Student: How does a binder grip a surface that mixes nonpolar patches, charged groups and exposed backbone? The target is the PH (Pleckstrin Homology) domain-containing protein from Jatrophihabitans sp. GAS493, and the binder is an 85-residue minibinder.

Target: MVCALTLFISISISKRRWSRIPTFVPAGGWGAVCVDARSRYAWRGMLLESSGLRLVTAKGMTVGTLSWRDIAETDVGAVTVANTVVSHVGLILTLKTGRTLQFLFPSPTTMMTYPSGLALRAASEIDRRRGAAIPSDFVWPQE

Starting binder: MRVKFFRFVEPDTGLSYYYLSVYKDGKLYVAAFSLPNSASAEEIAEVLRKYMKEFGVSEEKINKVVKIIKEAVEKRPNVNLTIEV

Co-folded model of the target and the binder:
């Protein structure tokens, strides 16, 4: 009972802290809470805008931006949380500089799991904004 | 032409997730889908053929790519491939 209550409280605090991220998404945009796997504690809001992606704090303050032109390649694959042996399906961005950025996408329900569908959705939304063609009967794989 | 294919089997949901990326003639085409974990290599291949046909990939190139992907998914549950055709 105590462990279950502690977990419930922790999930509720995280959900409240990050609940504003959808309100920062521009019209026609997409966004999600993500974790920068190489920084291990860097929780961010990822906002996909017309000009690029923007990484924000829980309160919506910008901590980083990328234009769509800065991204050479979008991949989905195994992403390891820094200083752990645990890997999840995540987003891998290769920049034109050769640098890679890696992100995991916590479930909005649990905030402690990383459903593969969110990573695939993020990759698809990024590629679409980078000019990719999408199938006419396309249905997003997450839920 | 460059094809990227990603498959991840997720036991907890009973679903496997797929990402297909085709770069041809200076343009990128992408599809994502899910199938039950019980889906056969032939069922996976059928969906891939449908999307690559919609992307305008020739039947010859579709056959080459699908053969490689079928062999990979028959060998291991999680697949991450790049194929140059």
């Amino acid at each position: 009972m105590v462990c279950a209550l502690t977990l419930f409280i922790s999930i509720s605090i995280s959900k409240r802290r990050w609940s504003r991220i959808p309100t920062f998404v521009p019209a026609g945009g997409w966004g999600a809470v993500c974790v920068d796997a190489r920084s291990r504690y860097a929780w961010r809001g990822m906002l996909l805008e017309s000009s690029g992606l923007r990484l924000v704090t829980a309160k919506g303050m910008t901590v980083g931006t990328l234009s769509w032109r800065d991204i050479a390649e979008t991949d989905v694959g195994a992403v390891t949380v820094a200083n752990t042996v645990v890997s999840h399906v995540g987003l891998i961005l290769t920049l034109k500089t050769g640098r890679t950025l890696q992100f995991l996408f916590p479930s909005p329900t649990t905030m402690m799991t990383y459903p593969s569908g969110l990573a695939l959705r993020a990759a698809s939304e990024i590629d679409r904004r980078r000019g990719a063609a999408i199938p006419s009967d396309f249905v997003w794989p997450q839920e | 032409m460059r094809v990227k294919f990603f498959r991840f089997v997720e036991p907890d949901t009973g679903l496997s997730y797929y990402y297909l990326s085709v770069y041809k003639d200076g343009k990128l085409y992408v599809a994502a889908f899910s199938l039950p974990n019980s889906a056969s290599a032939e069922e996976i291949a059928e969906v891939l053929r449908k999307y690559m046909k919609e992307f305008g990939v020739s039947e010859e190139k579709i056959n080459k790519v699908v053969k490689i992907i079928k062999e990979a998914v028959e060998k291991r549950p999680n697949v991450n491939l790049t194929i140059e055709v």

Tutor: The starting design lays its strands against a target helix, neighbouring strands and the loop after that helix. Every structure and outcome here is a model's prediction, plausible but untested by experiment. Each mutant is made from, and compared with, the best binder so far, the incumbent.

Student: Take E10M/F55G/N80D. The binder's Glu10 grazes target Pro115 and Ser116, Phe55 rests on target Pro135, and Asn80 brushes target Val76.

Tutor: The predicted effect is negative, and no reliable pose emerges. Glycine removes a ring from Pro135 and may loosen the binder's helix, but the three substitutions cannot be separated.

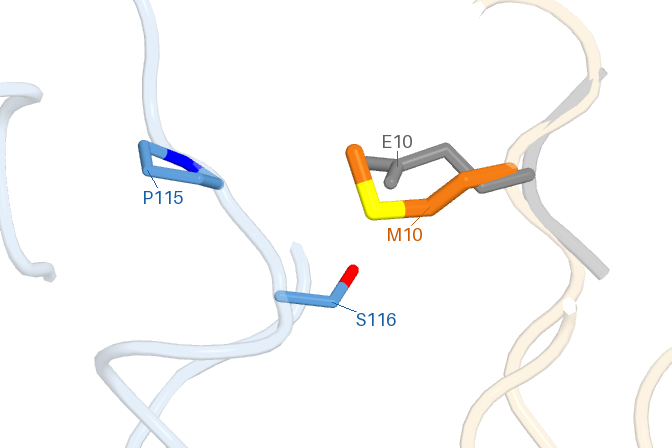
E10M overlaid on the incumbent's pose near target Pro115 and Ser116, with the old side chain gray, the new orange and target residues blue. Throughout, dashed lines are the polar contacts of just the one model drawn; the text goes by what most predictions agree on, which may be fewer bonds.

Student: What about Y19L/L28V? Tyr19 touches target Ala123 and hydrogen-bonds to Asp127. Leu28 lies against target Asp127 and Ala132, pairing backbones with Ala133.

Tutor: This mutant underperforms in silico and cannot be placed with confidence. Leucine has no hydroxyl to offer Asp127, which may matter, though both positions change together.

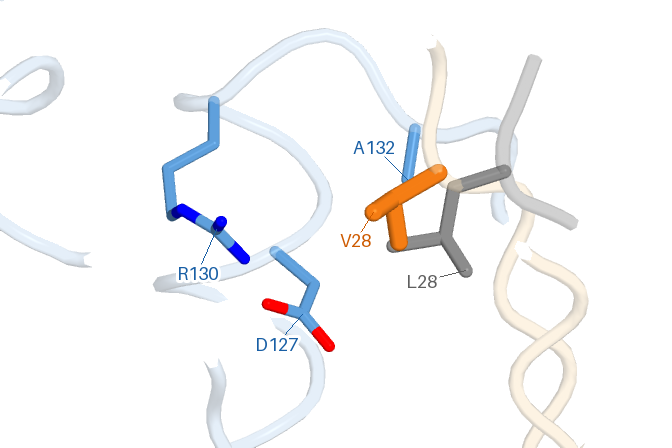
L28V with target Asp127, Arg130 and Ala132.

Student: Y19R/V30Y replaces that tyrosine too, along with Val30, which contacts target Asp127 and Ala132 and also pairs with the Ala133 backbone.

Tutor: It is predicted to be tolerated, with no gain, so the incumbent stays. Arg19 meets target Val76 and forms a salt bridge with Asp127. Tyr30 adds contacts with target Ser124, Ile134 and Phe138. Arginine may stand in for tyrosine as Asp127's partner, or gains and losses may cancel.

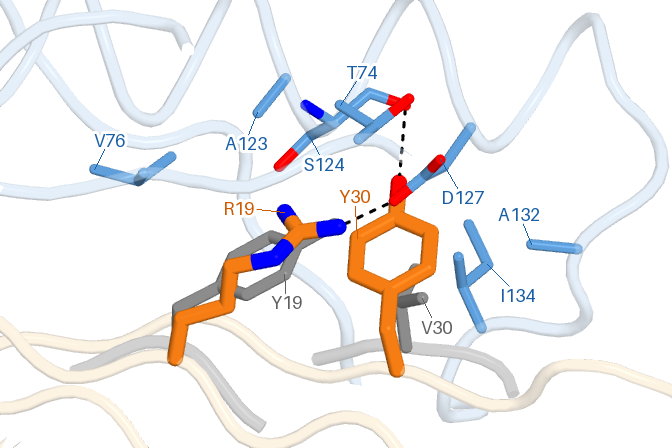
Y19R/V30Y with target Val76, Ser124, Asp127 and Ile134.

Student: And Y18E/Y51L? Tyr18 only skims target Leu120, while Tyr51 sits against target Pro135.

Tutor: The pair is expected to reduce affinity, and the binding mode is uncertain. Aromatic rings pack well on proline, so Tyr51 may be missed; glutamate might also unsettle the binder's fold.

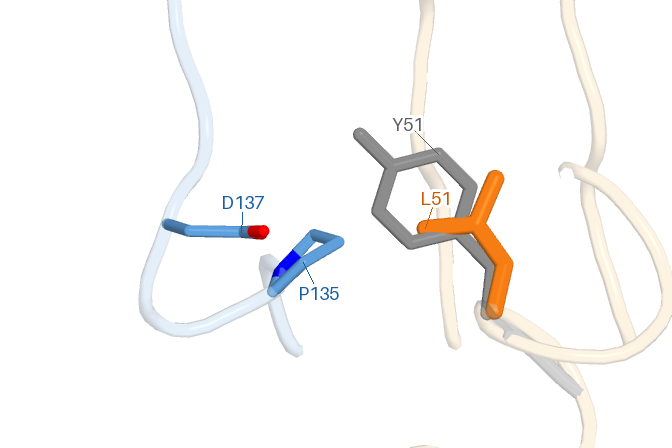
Y51L overlaid on the incumbent's pose near target Pro135 and Asp137.

Student: L28V/Y29W shortens Leu28, beside target Asp127 and Ala132, and enlarges Tyr29, which lies on target Ala133.

Tutor: The predicted effect is positive, and this becomes the incumbent. Val28 leaves Asp127 but keeps Ala132 and the backbone pairing, Trp29 stays on Ala133, and binder Tyr19 gains a hydrogen bond to the target's Ala123 backbone. Neither substitution can be credited alone. Since valine is acceptable here, Y19L looks the likelier cause of the earlier setback.

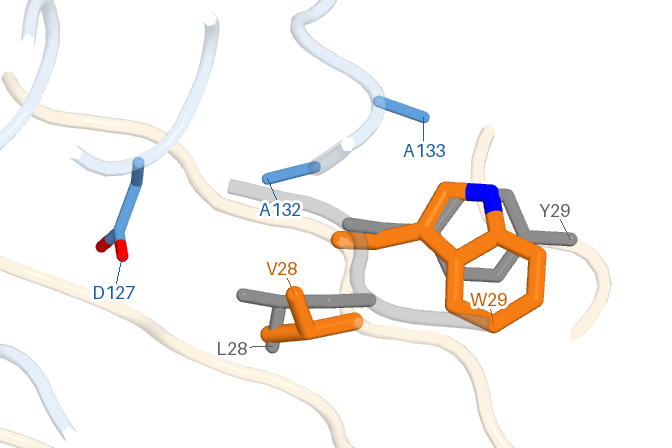
L28V/Y29W with target Asp127, Ala132 and Ala133.

Student: What does V28K do? That valine touches target Ala132 and pairs with Ala133.

Tutor: It is expected to enhance affinity greatly, and is carried forward. Lys28 forms salt bridges with target Glu73 and Asp127 and hydrogen-bonds to the Thr74 backbone, keeping the earlier contacts. Binder Tyr23 also gains a hydrogen bond to Glu73. A flexible chain placing a positive charge between two acids probably outweighs repulsion from nearby target Arg130.

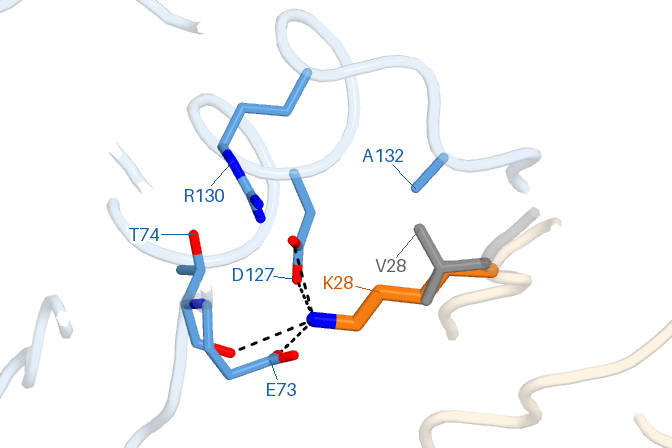
V28K with target Glu73, Thr74, Asp127 and Arg130.

Student: In Y17M/W29V, the outgoing Tyr17 covers target Ser116, Gly117 and Leu120, and Trp29 covers target Ala133.

Tutor: That is predicted to be damaging. Met17 retains only Leu120, while Val29 still reaches Ala133. Broad rings probably cover these surfaces better, though either loss could be responsible.

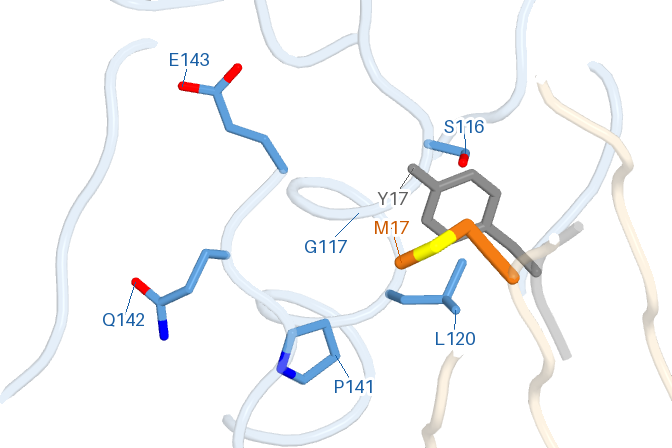
Y17M with target Ser116, Gly117 and Leu120.

Student: Consider Y19M/K28Y/A32Y. Tyr19 touches target Val76, Ala123 and Ser124 and bonds to Asp127. Lys28 bridges target Glu73 and Asp127, and Ala32 nestles against target Leu120, Phe138 and Pro141.

Tutor: It underperforms badly in silico. Met19 keeps only Val76, and binder Tyr23 loses Glu73. Both new tyrosines hydrogen-bond to Asp127, but neutral hydroxyls seem a poor exchange for the lost salt bridges and Tyr19's contacts.

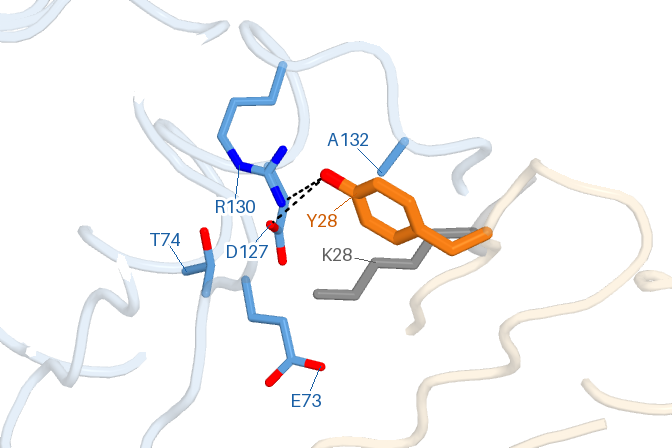
K28Y with target Glu73, Thr74, Asp127 and Arg130.

Student: How about A31L? Ala31 touches target Pro135.

Tutor: The predicted effect is neutral, and alanine stays. Leu31 additionally reaches target Phe138, and binder Tyr51 picks up a hydrogen bond to target Asp137. There appears to be room here, but extra contacts need not improve a design.

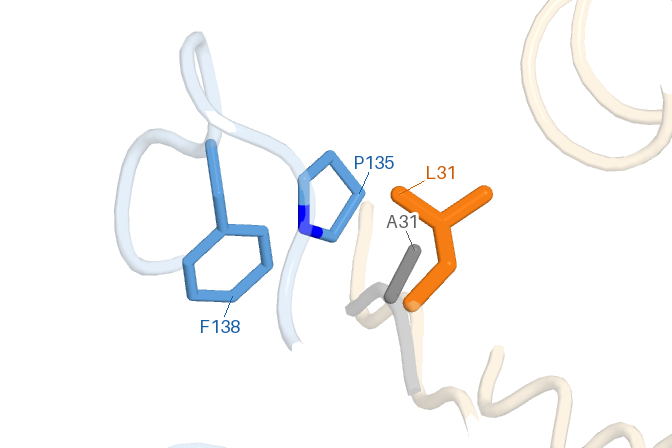
A31L with target Pro135 and Phe138.

Student: F8Y/K28W/F33V alters Phe8, on target Val89; Lys28, between the target's two acids; and Phe33, at the fringe of target Leu120.

Tutor: This is predicted to be very damaging, leaving no trustworthy pose. Tryptophan cannot make lysine's salt bridges, a plausible cause, although the other substitutions may contribute.

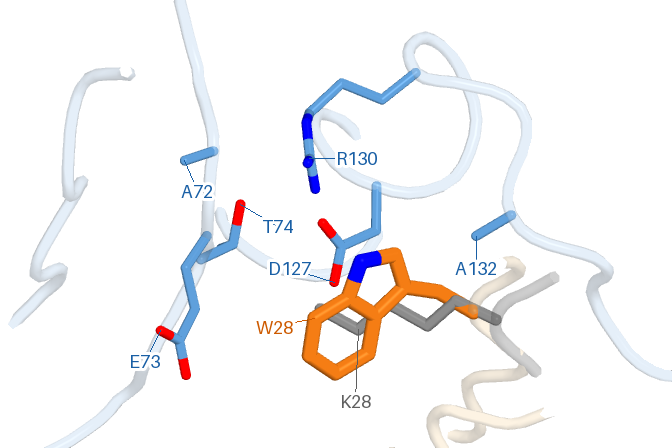
K28W with target Glu73, Thr74, Asp127 and Arg130.

Student: What of F6H/E54L? Phe6 lies across target Val76, Gly77 and Val89. Glu54 touches target Pro135 and hydrogen-bonds to Ser136, close to the like-charged Asp137.

Tutor: Affinity is expected to fall sharply, and the model finds no convincing arrangement. The smaller, more polar histidine probably suits that nonpolar patch poorly, but its effect is not isolated.

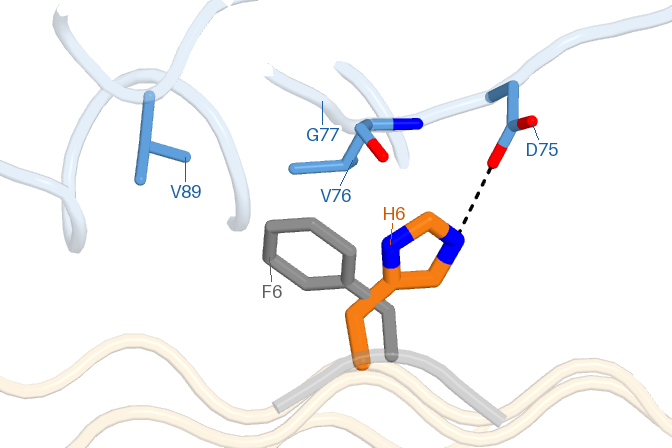
F6H with target Val76, Gly77 and Val89.

Student: F6Y/A31M/A32V changes the same phenylalanine, plus Ala31 on target Pro135 and Ala32 against target Leu120, Phe138 and Pro141.

Tutor: The predicted effect is strongly negative, with the pose unresolved. Position 31 accepts leucine, so suspicion falls more on a hydroxyl in the nonpolar patch or a branched side chain crowding position 32.

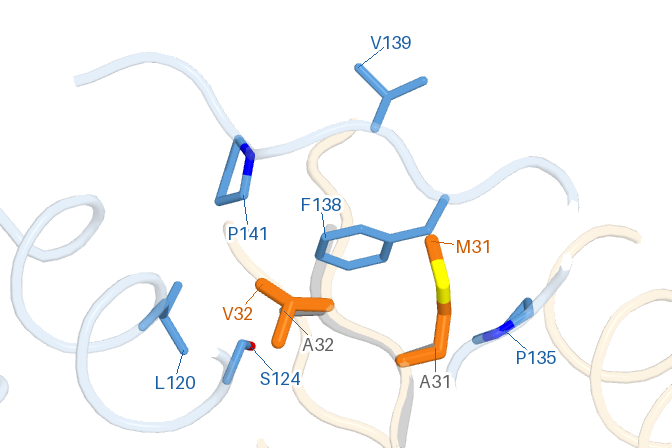
A31M/A32V with target Leu120, Pro135, Phe138 and Pro141.

Student: And E10R/Y19D/K50W? Glu10 now hydrogen-bonds to target Ser116, Tyr19 bonds to target Ala123 and Asp127, and Lys50 forms a salt bridge with target Asp137.

Tutor: The mutant underperforms by a wide margin in silico and has no dependable pose. Aspartate would face the negative Asp127, while the other substitutions remove polar partners for Ser116 and Asp137. All three could hurt.

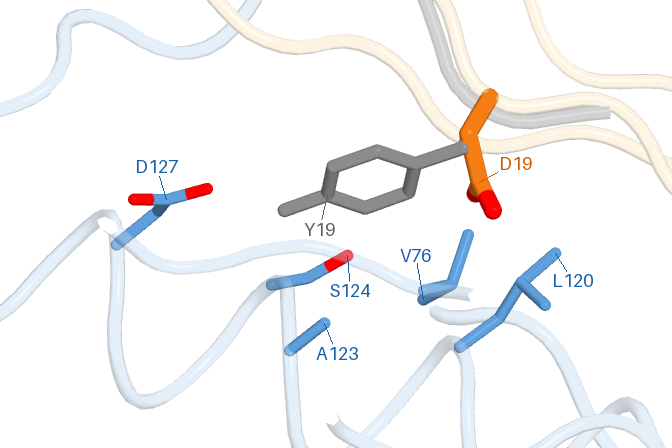
Y19D overlaid on the incumbent's pose near target Val76, Ala123 and Asp127.

Student: F33W enlarges a residue that hardly meets target Leu120.

Tutor: It is predicted to be severely damaging, and no confident placement results. The interface contacts do not explain this; perhaps the bigger ring disturbs the binder's own packing.

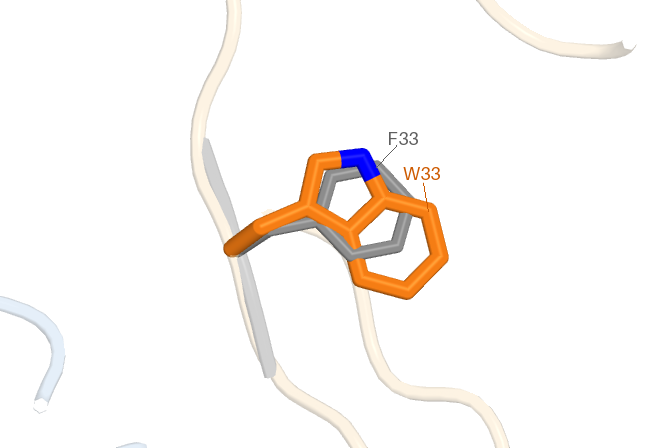
F33W overlaid on the incumbent's pose, with no target residue close enough to draw.

Student: Then what does F33L, a smaller side chain at the same spot, do?

Tutor: It too is expected to reduce affinity greatly, with the pose again in doubt. As both larger and smaller replacements fare badly, Phe33 may fit the binder's core closely and support the contacting strand.

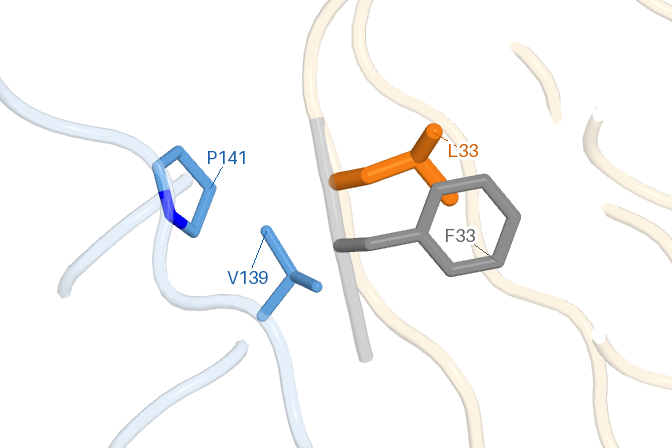
F33L with target Val139 and Pro141.

Student: In K27M/K28W, Lys27 starts in glancing contact with target Gly131 and Ala133, and Lys28 bridges target Glu73 and Asp127.

Tutor: The predicted effect is negative and large. Met27 settles on Ala133 and Trp28 on Glu73 and Ala132, but Lys28's salt bridges vanish. So do the hydrogen bonds from binder Tyr23 to Glu73 and from binder Tyr19 to target Ala123. Added packing apparently cannot replace that polar network.

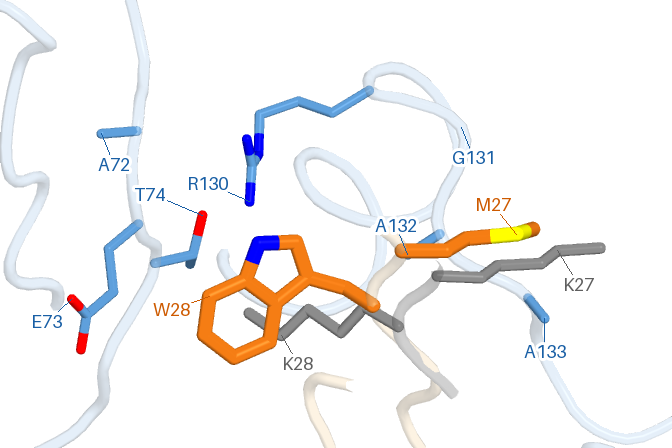
K27M/K28W with target Glu73, Gly131, Ala132 and Ala133.

Student: E10D/K28R/F55M swaps Glu10 at target Ser116, Lys28 at the acid pair, and Phe55 at target Pro135.

Tutor: Conservative as it looks, it underperforms heavily in silico, without a credible pose. Arginine's broader tip may fit poorly beside target Arg130, aspartate may fall short of Ser116, or Pro135 may need its ring. Keeping the charges is not enough in this combination.

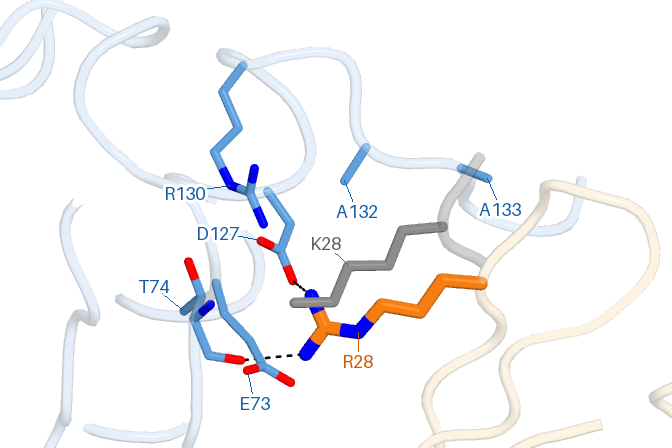
K28R with target Glu73, Asp127 and Arg130.

Student: What about F8N/K27Q/E54K? Phe8 rests on target Val89, Lys27 grazes target Gly131 and Ala133, and Glu54 bonds to target Ser136 near Asp137.

Tutor: This is predicted to be advantageous and becomes the incumbent. Asn8 keeps Val89 and hydrogen-bonds to target Ser116, while Gln27 bonds to the Gly131 backbone. Lys54 gives up Ser136 for a salt bridge with Asp137, which binder Lys50 relinquishes. Turning repulsion into attraction plausibly helps, but the credit belongs to the set.

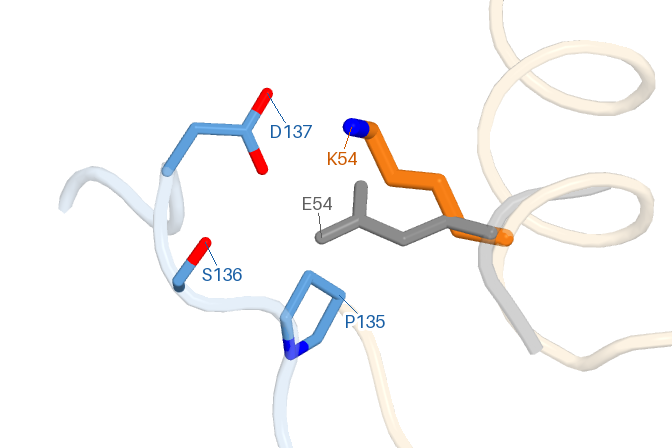
E54K with target Pro135, Ser136 and Asp137.

Student: Which design is best overall?

Tutor: That one, which carries F8N/K27Q/L28K/Y29W/E54K relative to the start. It far outperforms the starting binder in silico, and its interface is modelled with confidence.

Final binder: MRVKFFRNVEPDTGLSYYYLSVYKDGQKWVAAFSLPNSASAEEIAEVLRKYMKKFGVSEEKINKVVKIIKEAVEKRPNVNLTIEV

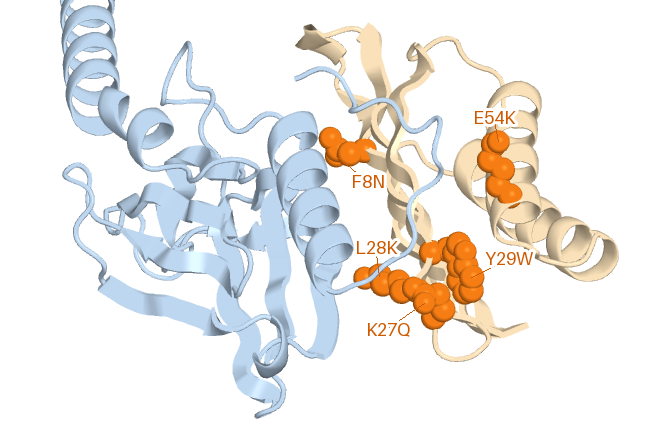
The final complex, with the target pale blue, the binder pale orange and side chains that differ from the start as orange spheres.

Student: So what does this target want from a binder?

Tutor: The predictions favor positive charges facing its acids. The clearest case is binder Lys28, between target Glu73 and Asp127. Binder Arg2 and Lys4 also engage Glu73, Lys4 reaches target Asp75, and Lys54 meets target Asp137. Binder position 19 seems to need a hydrogen-bond donor for Asp127, while Asn8 and Glu10 supply polar partners for target Ser116.

Around these, binder residues 28 and 30 pair backbones with target Ala133, and rings cover the nonpolar surfaces: Phe6 on target Val76 and Val89, Tyr17 on target Leu120, Trp29 on Ala133, and Tyr51 and Phe55 on target Pro135.

The predictions favor keeping Phe33 despite its minimal contact. They also argue against aromatics at 28, acidic or purely nonpolar residues at 19, more polar rings at 6 and extra bulk at 32, though those warnings rest on mutants with several substitutions.